Interviewer: This site mixes exposed aromatic and aliphatic side chains with charged ones, so a binder has to cover greasy surface while accommodating the charges beside it. The target is a bacterial RNA polymerase sigma-70 region 2 domain-containing protein, and the binder is a nanobody, numbered sequentially rather than by an antibody scheme.

The target sequence is: MKIDIQDKELKNYLVTLYFSDDLNETENNFILKNYIQNKDEKERKEKEKILIEGNLKKVINVAIKYRTPELNLIELIREGNKGLIYAVKNWTPDISENFTNYIYWNIEGFILNYIIKKEKELEKK

The starting nanobody is: QVQLVESGGGLVQAGGSLRLSCAASGRTFRLARMGWFRQAPGKEREFVAVVSWVIGLTDYAHSVKGRFTISRDNAKNTVYLQMNSLKPEDTAVYYCAVRVLVGGLKLLEYWGQGTQVTVSS

Computed backbone of the complex, before any changes:
Amino acid sequence: MKIDIQDKELKNYLVTLYFSDDLNETENNFILKNYIQNKDEKERKEKEKILIEGNLKKVINVAIKYRTPELNLIELIREGNKGLIYAVKNWTPDISENFTNYIYWNIEGFILNYIIKKEKELEKK
Amino acid sequence: QVQLVESGGGLVQAGGSLRLSCAASGRTFRLARMGWFRQAPGKEREFVAVVSWVIGLTDYAHSVKGRFTISRDNAKNTVYLQMNSLKPEDTAVYYCAVRVLVGGLKLLEYWGQGTQVTVSS
């Protein structure tokens, strides 16, 4: 049986995240309160890391819904992770009153960007 | 390509309700973010509501929150806008759209022909 290296990477990633928590809206908002007001750069980076890592399961859940035979799931997850990281680094109360919805829109947006560009490349040939 | 056909517009008294439908044809994954915009006479076209086709996440303009509900039927490739508690200021041509913009770049944009909604006082 042939094992694709990308399938192995996916399996390892999913196992790593199986035991991690997934922050709900209330938990995210609590961490955000301390993140926005924190003047200590080390603590800000720590809170940033918690927000990114605590929402990684959301990326998987979105990416799974976009998988097709032509679209490898690990690639969709990588793009969605970029969207999550972008959202955490750029969110302010002025941009959105709902951080959790904001990260979902950005996760999906980066995944869609990848899919649409890949489709356009295929249509040219 | 994607074709979008709106229906369900009409004349209604203030406080009434209407349900708009937008049937899509074409490649299904291109329906990524379907929604509604509206344009009143002499005004710019404005966002009303959007739903993510695949994940079902919704968003609304502040002026319609709590009164309008967007929904989708994936089996019929159709999106709906349930408009309740209608006001005269909701009078406009309502357009169904698929719009995906990332960093200001227009990745997808398709528009329907529009359907008139008129709310009398």

How do they meet?

Designer: All structures and binding effects here are computed predictions, not experimental findings. The binder's Arg33, Val50, Ser52, Leu57 and Asp59 gather around target Trp105. Arg33 also forms a salt bridge with target Glu108, and Ser52 hydrogen-bonds to it. CDR3 rests against target Leu112, Asn113 and Ile116. Each variant is compared with the incumbent, the best design so far.

Interviewer: What happens to affinity when Arg33→Lys, Ser52→Gln, Ile55→Phe and Leu57→Pro are introduced into the binder?

Designer: Predicted affinity falls sharply, and no reliable pose emerges. The original residues all touch target Trp105 or Glu108, so that patch is probably disrupted, though no single mutation can be blamed.

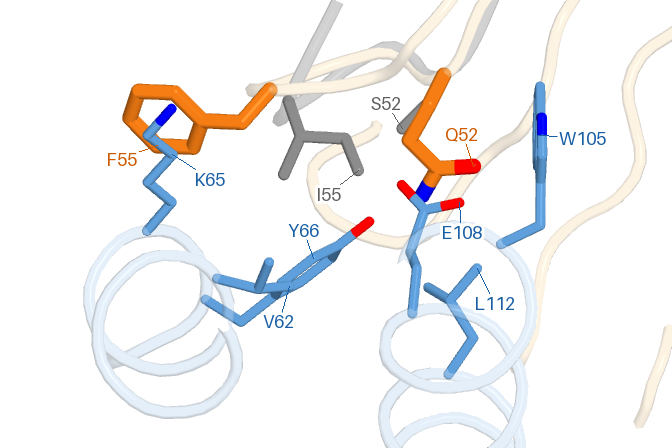
Ile55→Phe and Ser52→Gln overlaid on the earlier pose near target Trp105 and Glu108, with old side chains gray, new ones orange and target residues blue. Dashes in these pictures mark polar contacts in a single prediction; only those that persist from model to model count as bonds in the text.

Interviewer: How would you describe the impact of Arg33→Lys alone?

Designer: Negative, the prediction says. In CDR1, arginine pairs with target Glu108, hydrogen-bonds to the Trp105 backbone and lies against Trp105 and Leu112. Lysine keeps only the Trp105 packing, and the binder shifts. Positive charge alone seems insufficient without arginine's reach and broad hydrogen-bonding group.

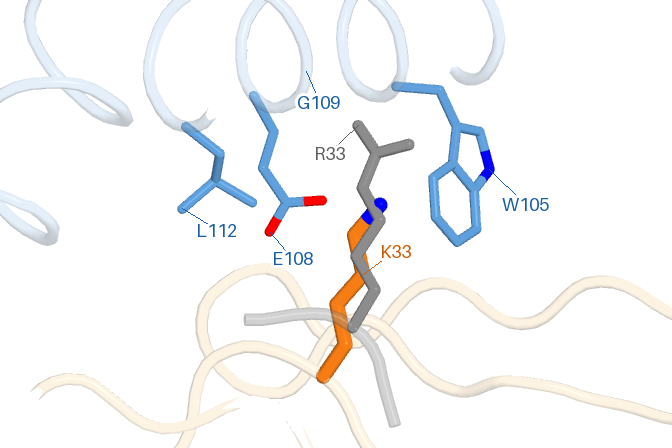
Arg33→Lys with target Trp105, Glu108 and Leu112.

Interviewer: Evaluate the effect of Leu108→Tyr on affinity.

Designer: No discernible effect is predicted, so the incumbent stays. This CDR3 leucine touches target Ile116, whereas tyrosine finds no lasting partner. The binder shifts and gains contacts with target Lys65 and Tyr66, which may compensate.

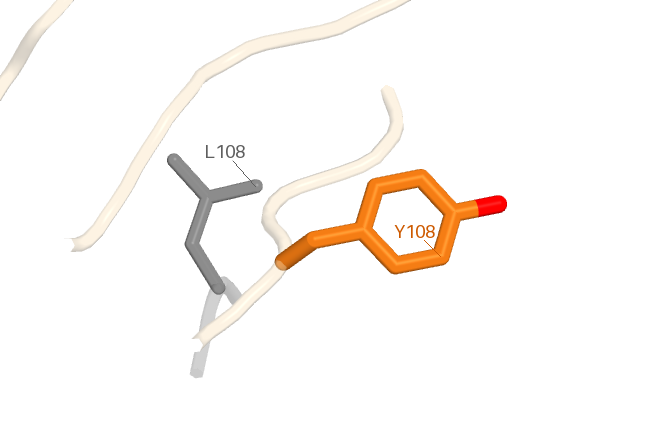
Leu108→Tyr, with the old binder overlaid on the new pose and no target residue near enough to draw.

Interviewer: Can you tell me how binding shifts, if at all, with Arg30→Pro and Ser52→Lys?

Designer: It shifts far downward in the prediction, leaving no dependable pose. Arg30 in CDR1 only grazes target Glu119, while Ser52 in CDR2 sits against target Trp105 and Glu108. Lysine may be too long for that space, or proline may distort CDR1.

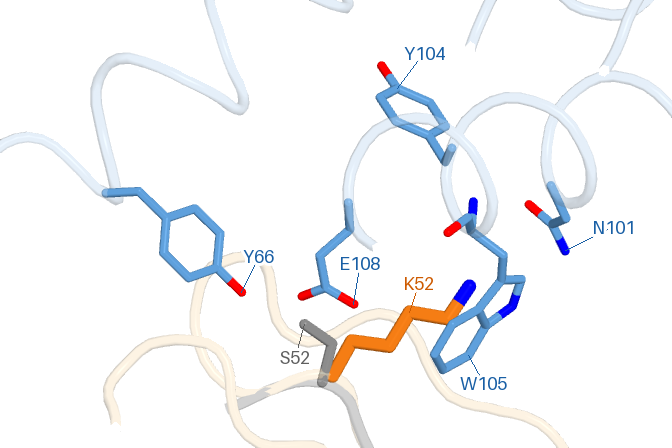
Ser52→Lys overlaid on the earlier pose, near target Trp105 and Glu108.

Interviewer: Does the variant with Ala32→Val and Ile55→Val bind more tightly than the incumbent?

Designer: No, predicted binding is essentially unchanged, and neither is kept. Val32 in CDR1 reaches target Tyr66 and Leu112, where alanine has no stable contact, and Val55 still meets target Val62 and Glu108. The pose shifts, however, costing Arg33 its bond to the target backbone and CDR3 some packing. Gains and losses may cancel.

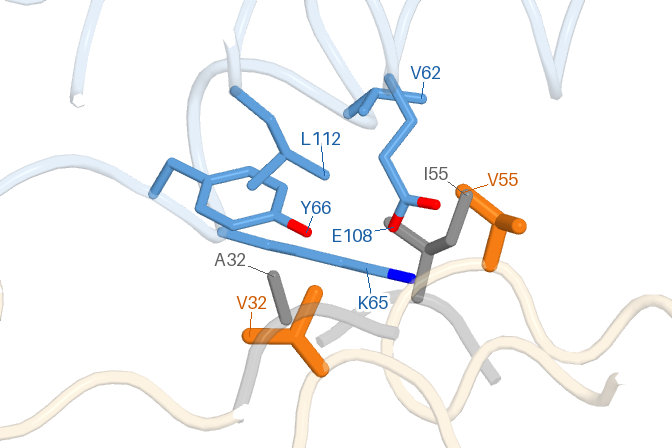
Ala32→Val and Ile55→Val with target Val62, Tyr66, Glu108 and Leu112.

Interviewer: What happens to affinity with Leu57→Arg?

Designer: Computed affinity falls steeply. This CDR2 leucine lies against target Tyr104 and Trp105, and with arginine the binder cannot be placed confidently. A long, charged side chain probably fits that aromatic surface less well than a compact hydrophobic one.

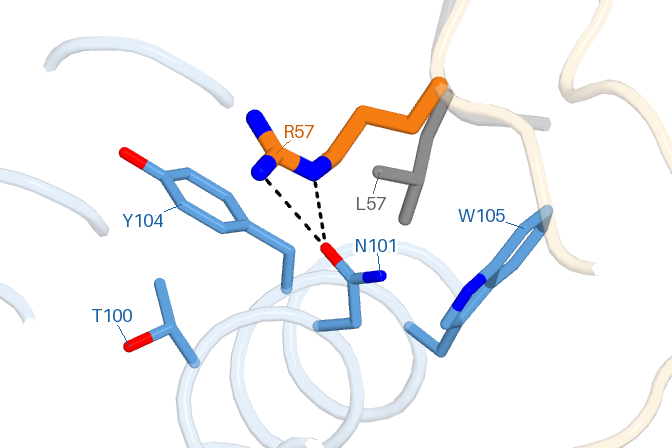
Leu57→Arg with target Asn101, Tyr104 and Trp105.

Interviewer: How would you describe the impact of Arg33→Met with Ser52→Lys?

Designer: Strongly negative, by prediction, with no trustworthy pose. Both original polar partners of target Glu108 are replaced. Methionine cannot form a salt bridge, and lysine at binder position 52 apparently cannot stand in, perhaps because it crowds target Trp105.

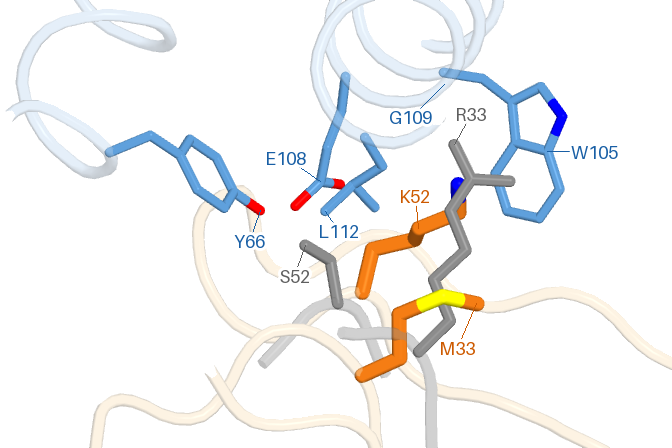
Arg33→Met and Ser52→Lys with target Trp105, Glu108 and Leu112.

Interviewer: Evaluate the effect of Thr28→Asp and Lys106→Arg.

Designer: Predicted affinity increases, making this the incumbent. Arg106 in CDR3 forms a salt bridge with target Glu119, where lysine has no steady partner. Binder position 28 makes no lasting contact either way. The binder also shifts, gaining hydrogen bonds to target Lys65 and packing with Tyr66 while giving up some contact with Glu108, Asn113 and Ile116. The salt bridge is a plausible contributor, but neither mutation is isolated.

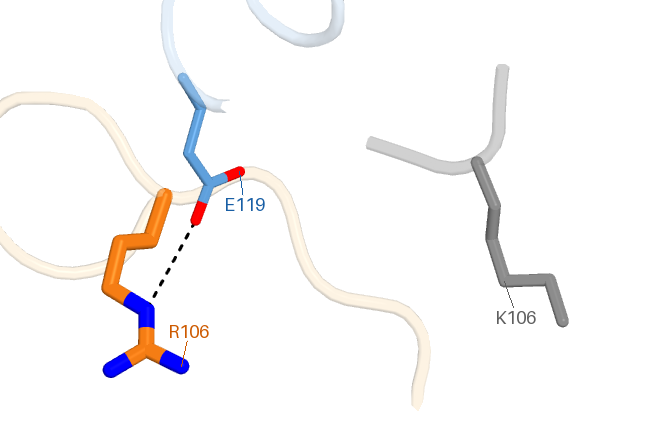
Lys106→Arg beside target Glu119, with the old binder overlaid on the new pose.

Interviewer: How does binding shift, if at all, with Ala32→Ile?

Designer: It shifts upward in the model, and Ile32 is carried forward. Alanine by now touches target Tyr66, and isoleucine spans both Tyr66 and Leu112, probably filling hydrophobic space between them. Valine makes the same contacts without a net gain, but it is smaller and comes with another mutation in an earlier background.

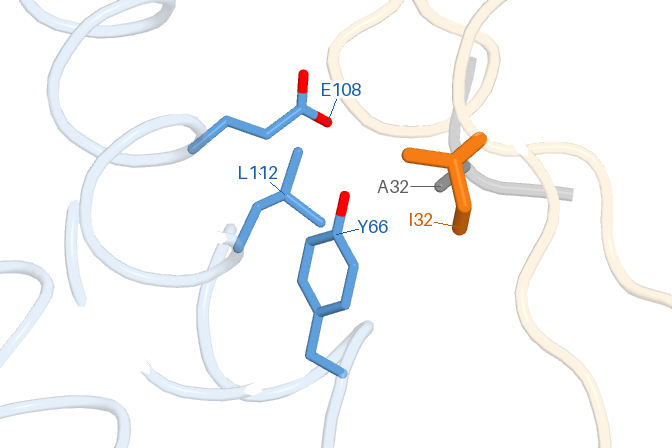
Ala32→Ile with target Tyr66, Glu108 and Leu112.

Interviewer: Does combining Arg33→Tyr, Val54→Arg, Leu57→Tyr and Asp59→Ser give tighter binding than the incumbent?

Designer: No; predicted binding is much weaker. Tyr33 covers target Trp105 and Leu112 but loses the salt bridge to Glu108. In CDR2, Tyr57 loses touch with Trp105, while Ser59 retains it and Arg54 still meets target Lys65 and Tyr66. Covering Glu108 without a countercharge may be part of the cost.

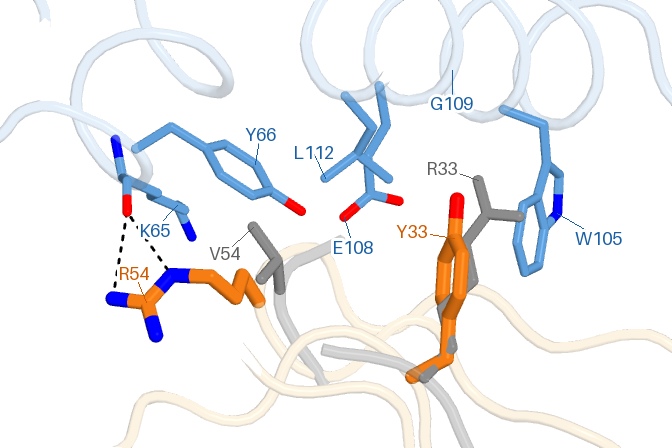
Arg33→Tyr and Val54→Arg with target Lys65, Tyr66, Trp105 and Glu108.

Interviewer: What happens to affinity when Arg99→Leu, Val102→Leu, Gly103→Arg and Leu108→Thr are introduced?

Designer: Modelled affinity rises, and all four CDR3 mutations join the incumbent. Leu99 brushes target Leu112, Arg103 loses glycine's faint contact with target Glu70, and the other two positions have no steady contact before or after. The binder's unchanged Leu107 gains target Ile115. The loop may settle better, but the contacts do not really explain the gain.

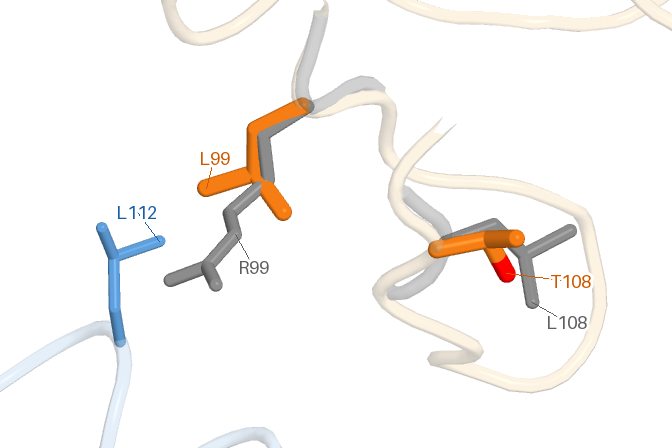
Arg99→Leu and Leu108→Thr with target Leu112.

Interviewer: How would you describe the impact of Ile55→Pro and Asp59→Leu?

Designer: Very negative, according to the model. Ile55 nestles among target Val62, Tyr104, Trp105 and Glu108, whereas proline merely skims Lys65. The neighbouring binder Val54 also loses its backbone hydrogen bond to Lys65. Leu59 keeps aspartate's contact with Trp105, so a reshaped CDR2 is my suspicion, though either mutation could contribute.

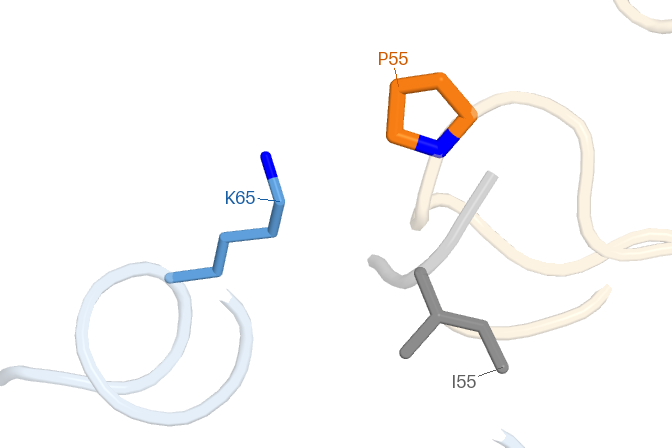
Ile55→Pro near target Lys65, with the old binder overlaid on the new pose.

Interviewer: Evaluate the effect of Val51→Tyr and Arg106→Tyr.

Designer: Expected affinity decreases greatly. Binder position 51 hardly reaches target Trp105 in either form, and Tyr106 gives up arginine's contact with target Glu119. The pose moves, separating binder Ile32 from target Leu112 and bringing binder Asp28 near Glu119, where the negative charges may repel.

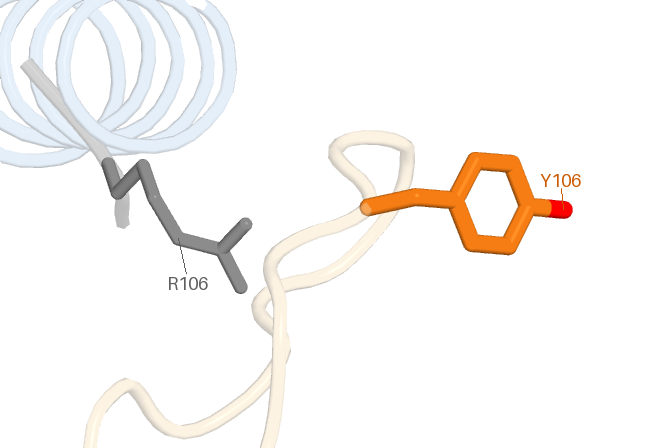
Arg106→Tyr, with the old binder overlaid on the new pose and no target residue within drawing range.

Interviewer: Could you tell me how binding shifts, if at all, with Ile32→Leu and Leu105→Lys?

Designer: It is predicted to shift far downward. Ile32 bridges target Tyr66 and Leu112, while the binder's Leu105, in CDR3, lies among target Glu70, Leu71, Lys118, Glu119 and Leu122. Neither replacement holds a contact. I infer that branching matters at the first position and hydrophobicity at the second, despite the nearby glutamates, but their costs cannot be separated.

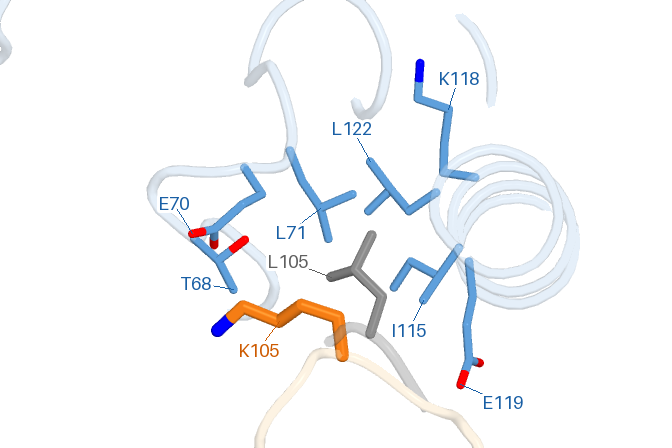
Leu105→Lys with target Glu70, Leu71, Lys118, Glu119 and Leu122.

Interviewer: Does the variant with Arg33→Tyr, Leu57→Pro, Asp59→Met and Leu107→Phe bind more tightly than the incumbent?

Designer: No; computed binding is far weaker. Pro57 and Met59 keep their predecessors' partners, and Phe107 still covers target Leu112, Ile115 and Ile116. Tyr33 touches target Trp105 but cannot form the salt bridge to Glu108. That loss, or strain from proline, could outweigh the preserved packing.

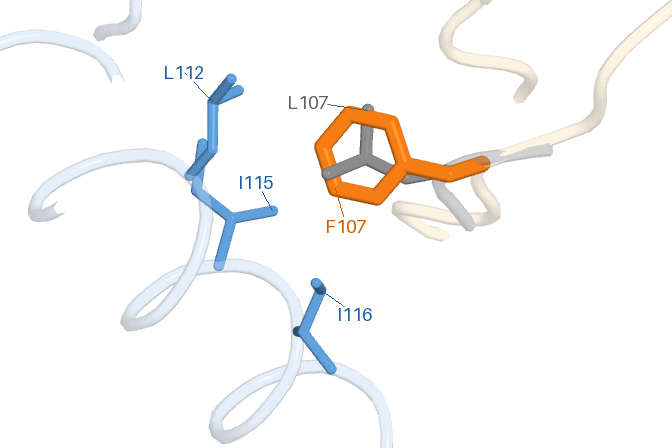
Leu107→Phe with target Leu112, Ile115 and Ile116.

Interviewer: What happens to affinity with Arg33→Tyr and Arg106→Trp?

Designer: Predicted affinity drops heavily, and no convincing pose remains. The arginines face target Glu108 and Glu119, respectively. Neutral rings remove both countercharges and add bulk, which probably suits this acidic stretch poorly.

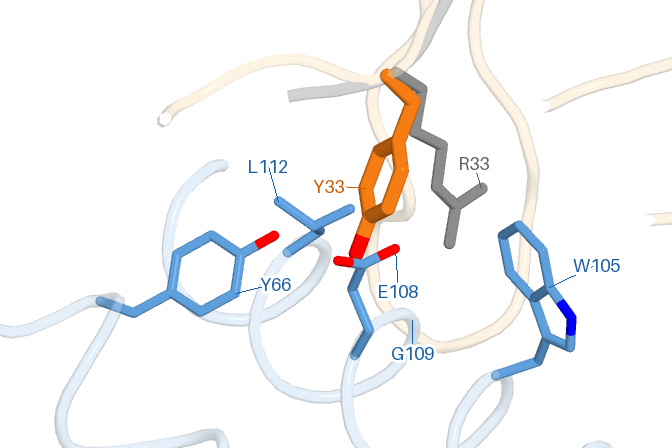
Arg33→Tyr overlaid on the earlier pose, near target Trp105, Glu108 and Leu112.

Interviewer: How would you describe the impact of Arg33→Tyr, Val54→Pro, Gly104→Asp and Leu105→Trp?

Designer: Severely negative in the prediction, with a pose too uncertain to read. Tyrosine cannot balance target Glu108, and proline may disturb the backbone bond to target Lys65. Aspartate adds negative charge where glycine grazes target Glu119, and tryptophan may overfill leucine's niche. Any of these could matter.

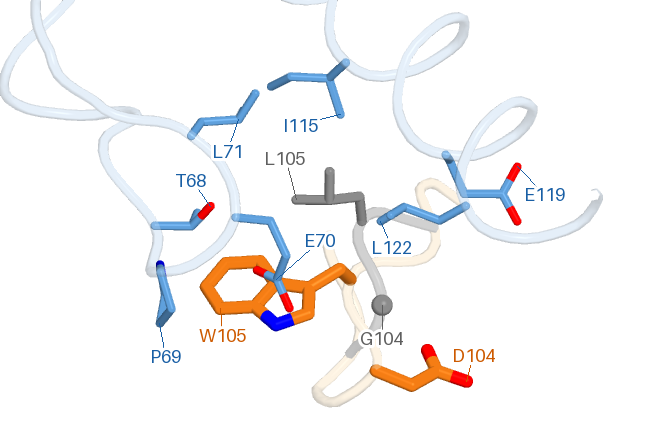
Gly104→Asp and Leu105→Trp overlaid on the earlier pose, near target Glu70, Leu71, Glu119 and Leu122.

Interviewer: Evaluate the effect of Val54→Tyr.

Designer: Modelled affinity decreases, so valine stays. Tyrosine still lies against target Lys65 and Tyr66, but the backbone hydrogen bond to Lys65 disappears. The larger ring may displace CDR2, and a new bond from binder Arg30 to the backbone of target Arg67 apparently does not compensate.

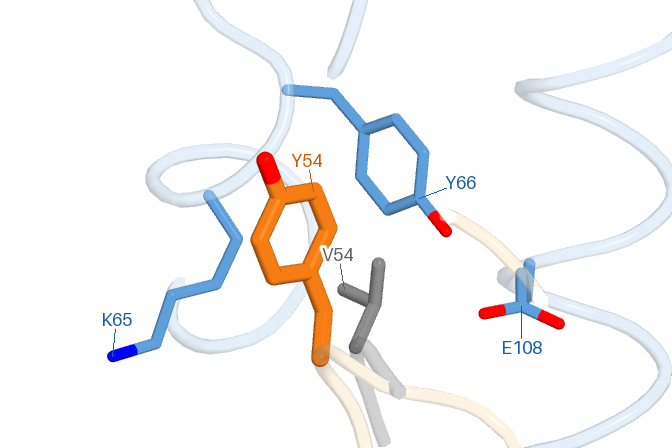
Val54→Tyr with target Lys65, Tyr66 and Glu108.

Interviewer: Which design comes out best overall?

Designer: The one carrying Thr28→Asp, Ala32→Ile, Arg99→Leu, Val102→Leu, Gly103→Arg, Lys106→Arg and Leu108→Thr. It is predicted to bind far better than the starting nanobody, and its interface is modelled with confidence.

Its sequence is: QVQLVESGGGLVQAGGSLRLSCAASGRDFRLIRMGWFRQAPGKEREFVAVVSWVIGLTDYAHSVKGRFTISRDNAKNTVYLQMNSLKPEDTAVYYCAVLVLLRGLRLTEYWGQGTQVTVSS

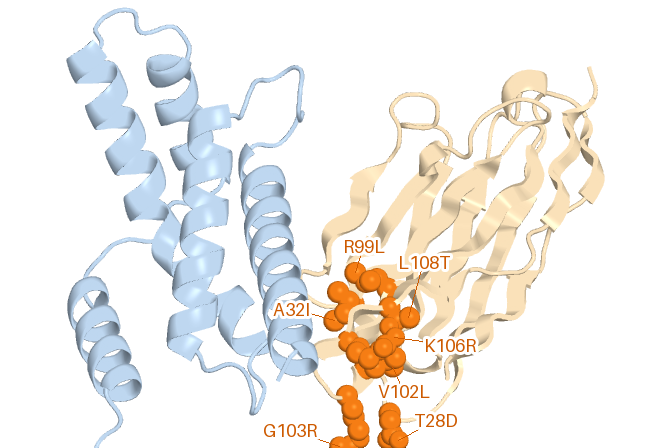
The whole final complex, with the target pale blue, the binder pale orange and side chains that differ from the start as orange spheres.

Interviewer: What does this target want from a binder?

Designer: The predictions favor a core built around target Trp105 and Glu108. The binder's Arg33 supplies the salt bridge, a small Ser52 the hydrogen bond, and Ile55 and Leu57 the hydrophobic cover. Beside them, Ile32 spans target Tyr66 and Leu112, while a compact Val54 keeps its backbone bonded to target Lys65. In CDR3, they favor Leu105 against target Leu71 and Leu122, Arg106 beside target Glu119, and Leu107 over target Leu112, Ile115 and Ile116.

The clearest things to avoid in the binder, from single mutations, are lysine at 33, tyrosine at 54 and arginine at 57. With less certainty, since the mutations come in groups, the predictions also disfavor longer side chains at 52, prolines in CDR2, aromatic replacements for Arg33 or Arg106, and lysine or tryptophan in place of Leu105.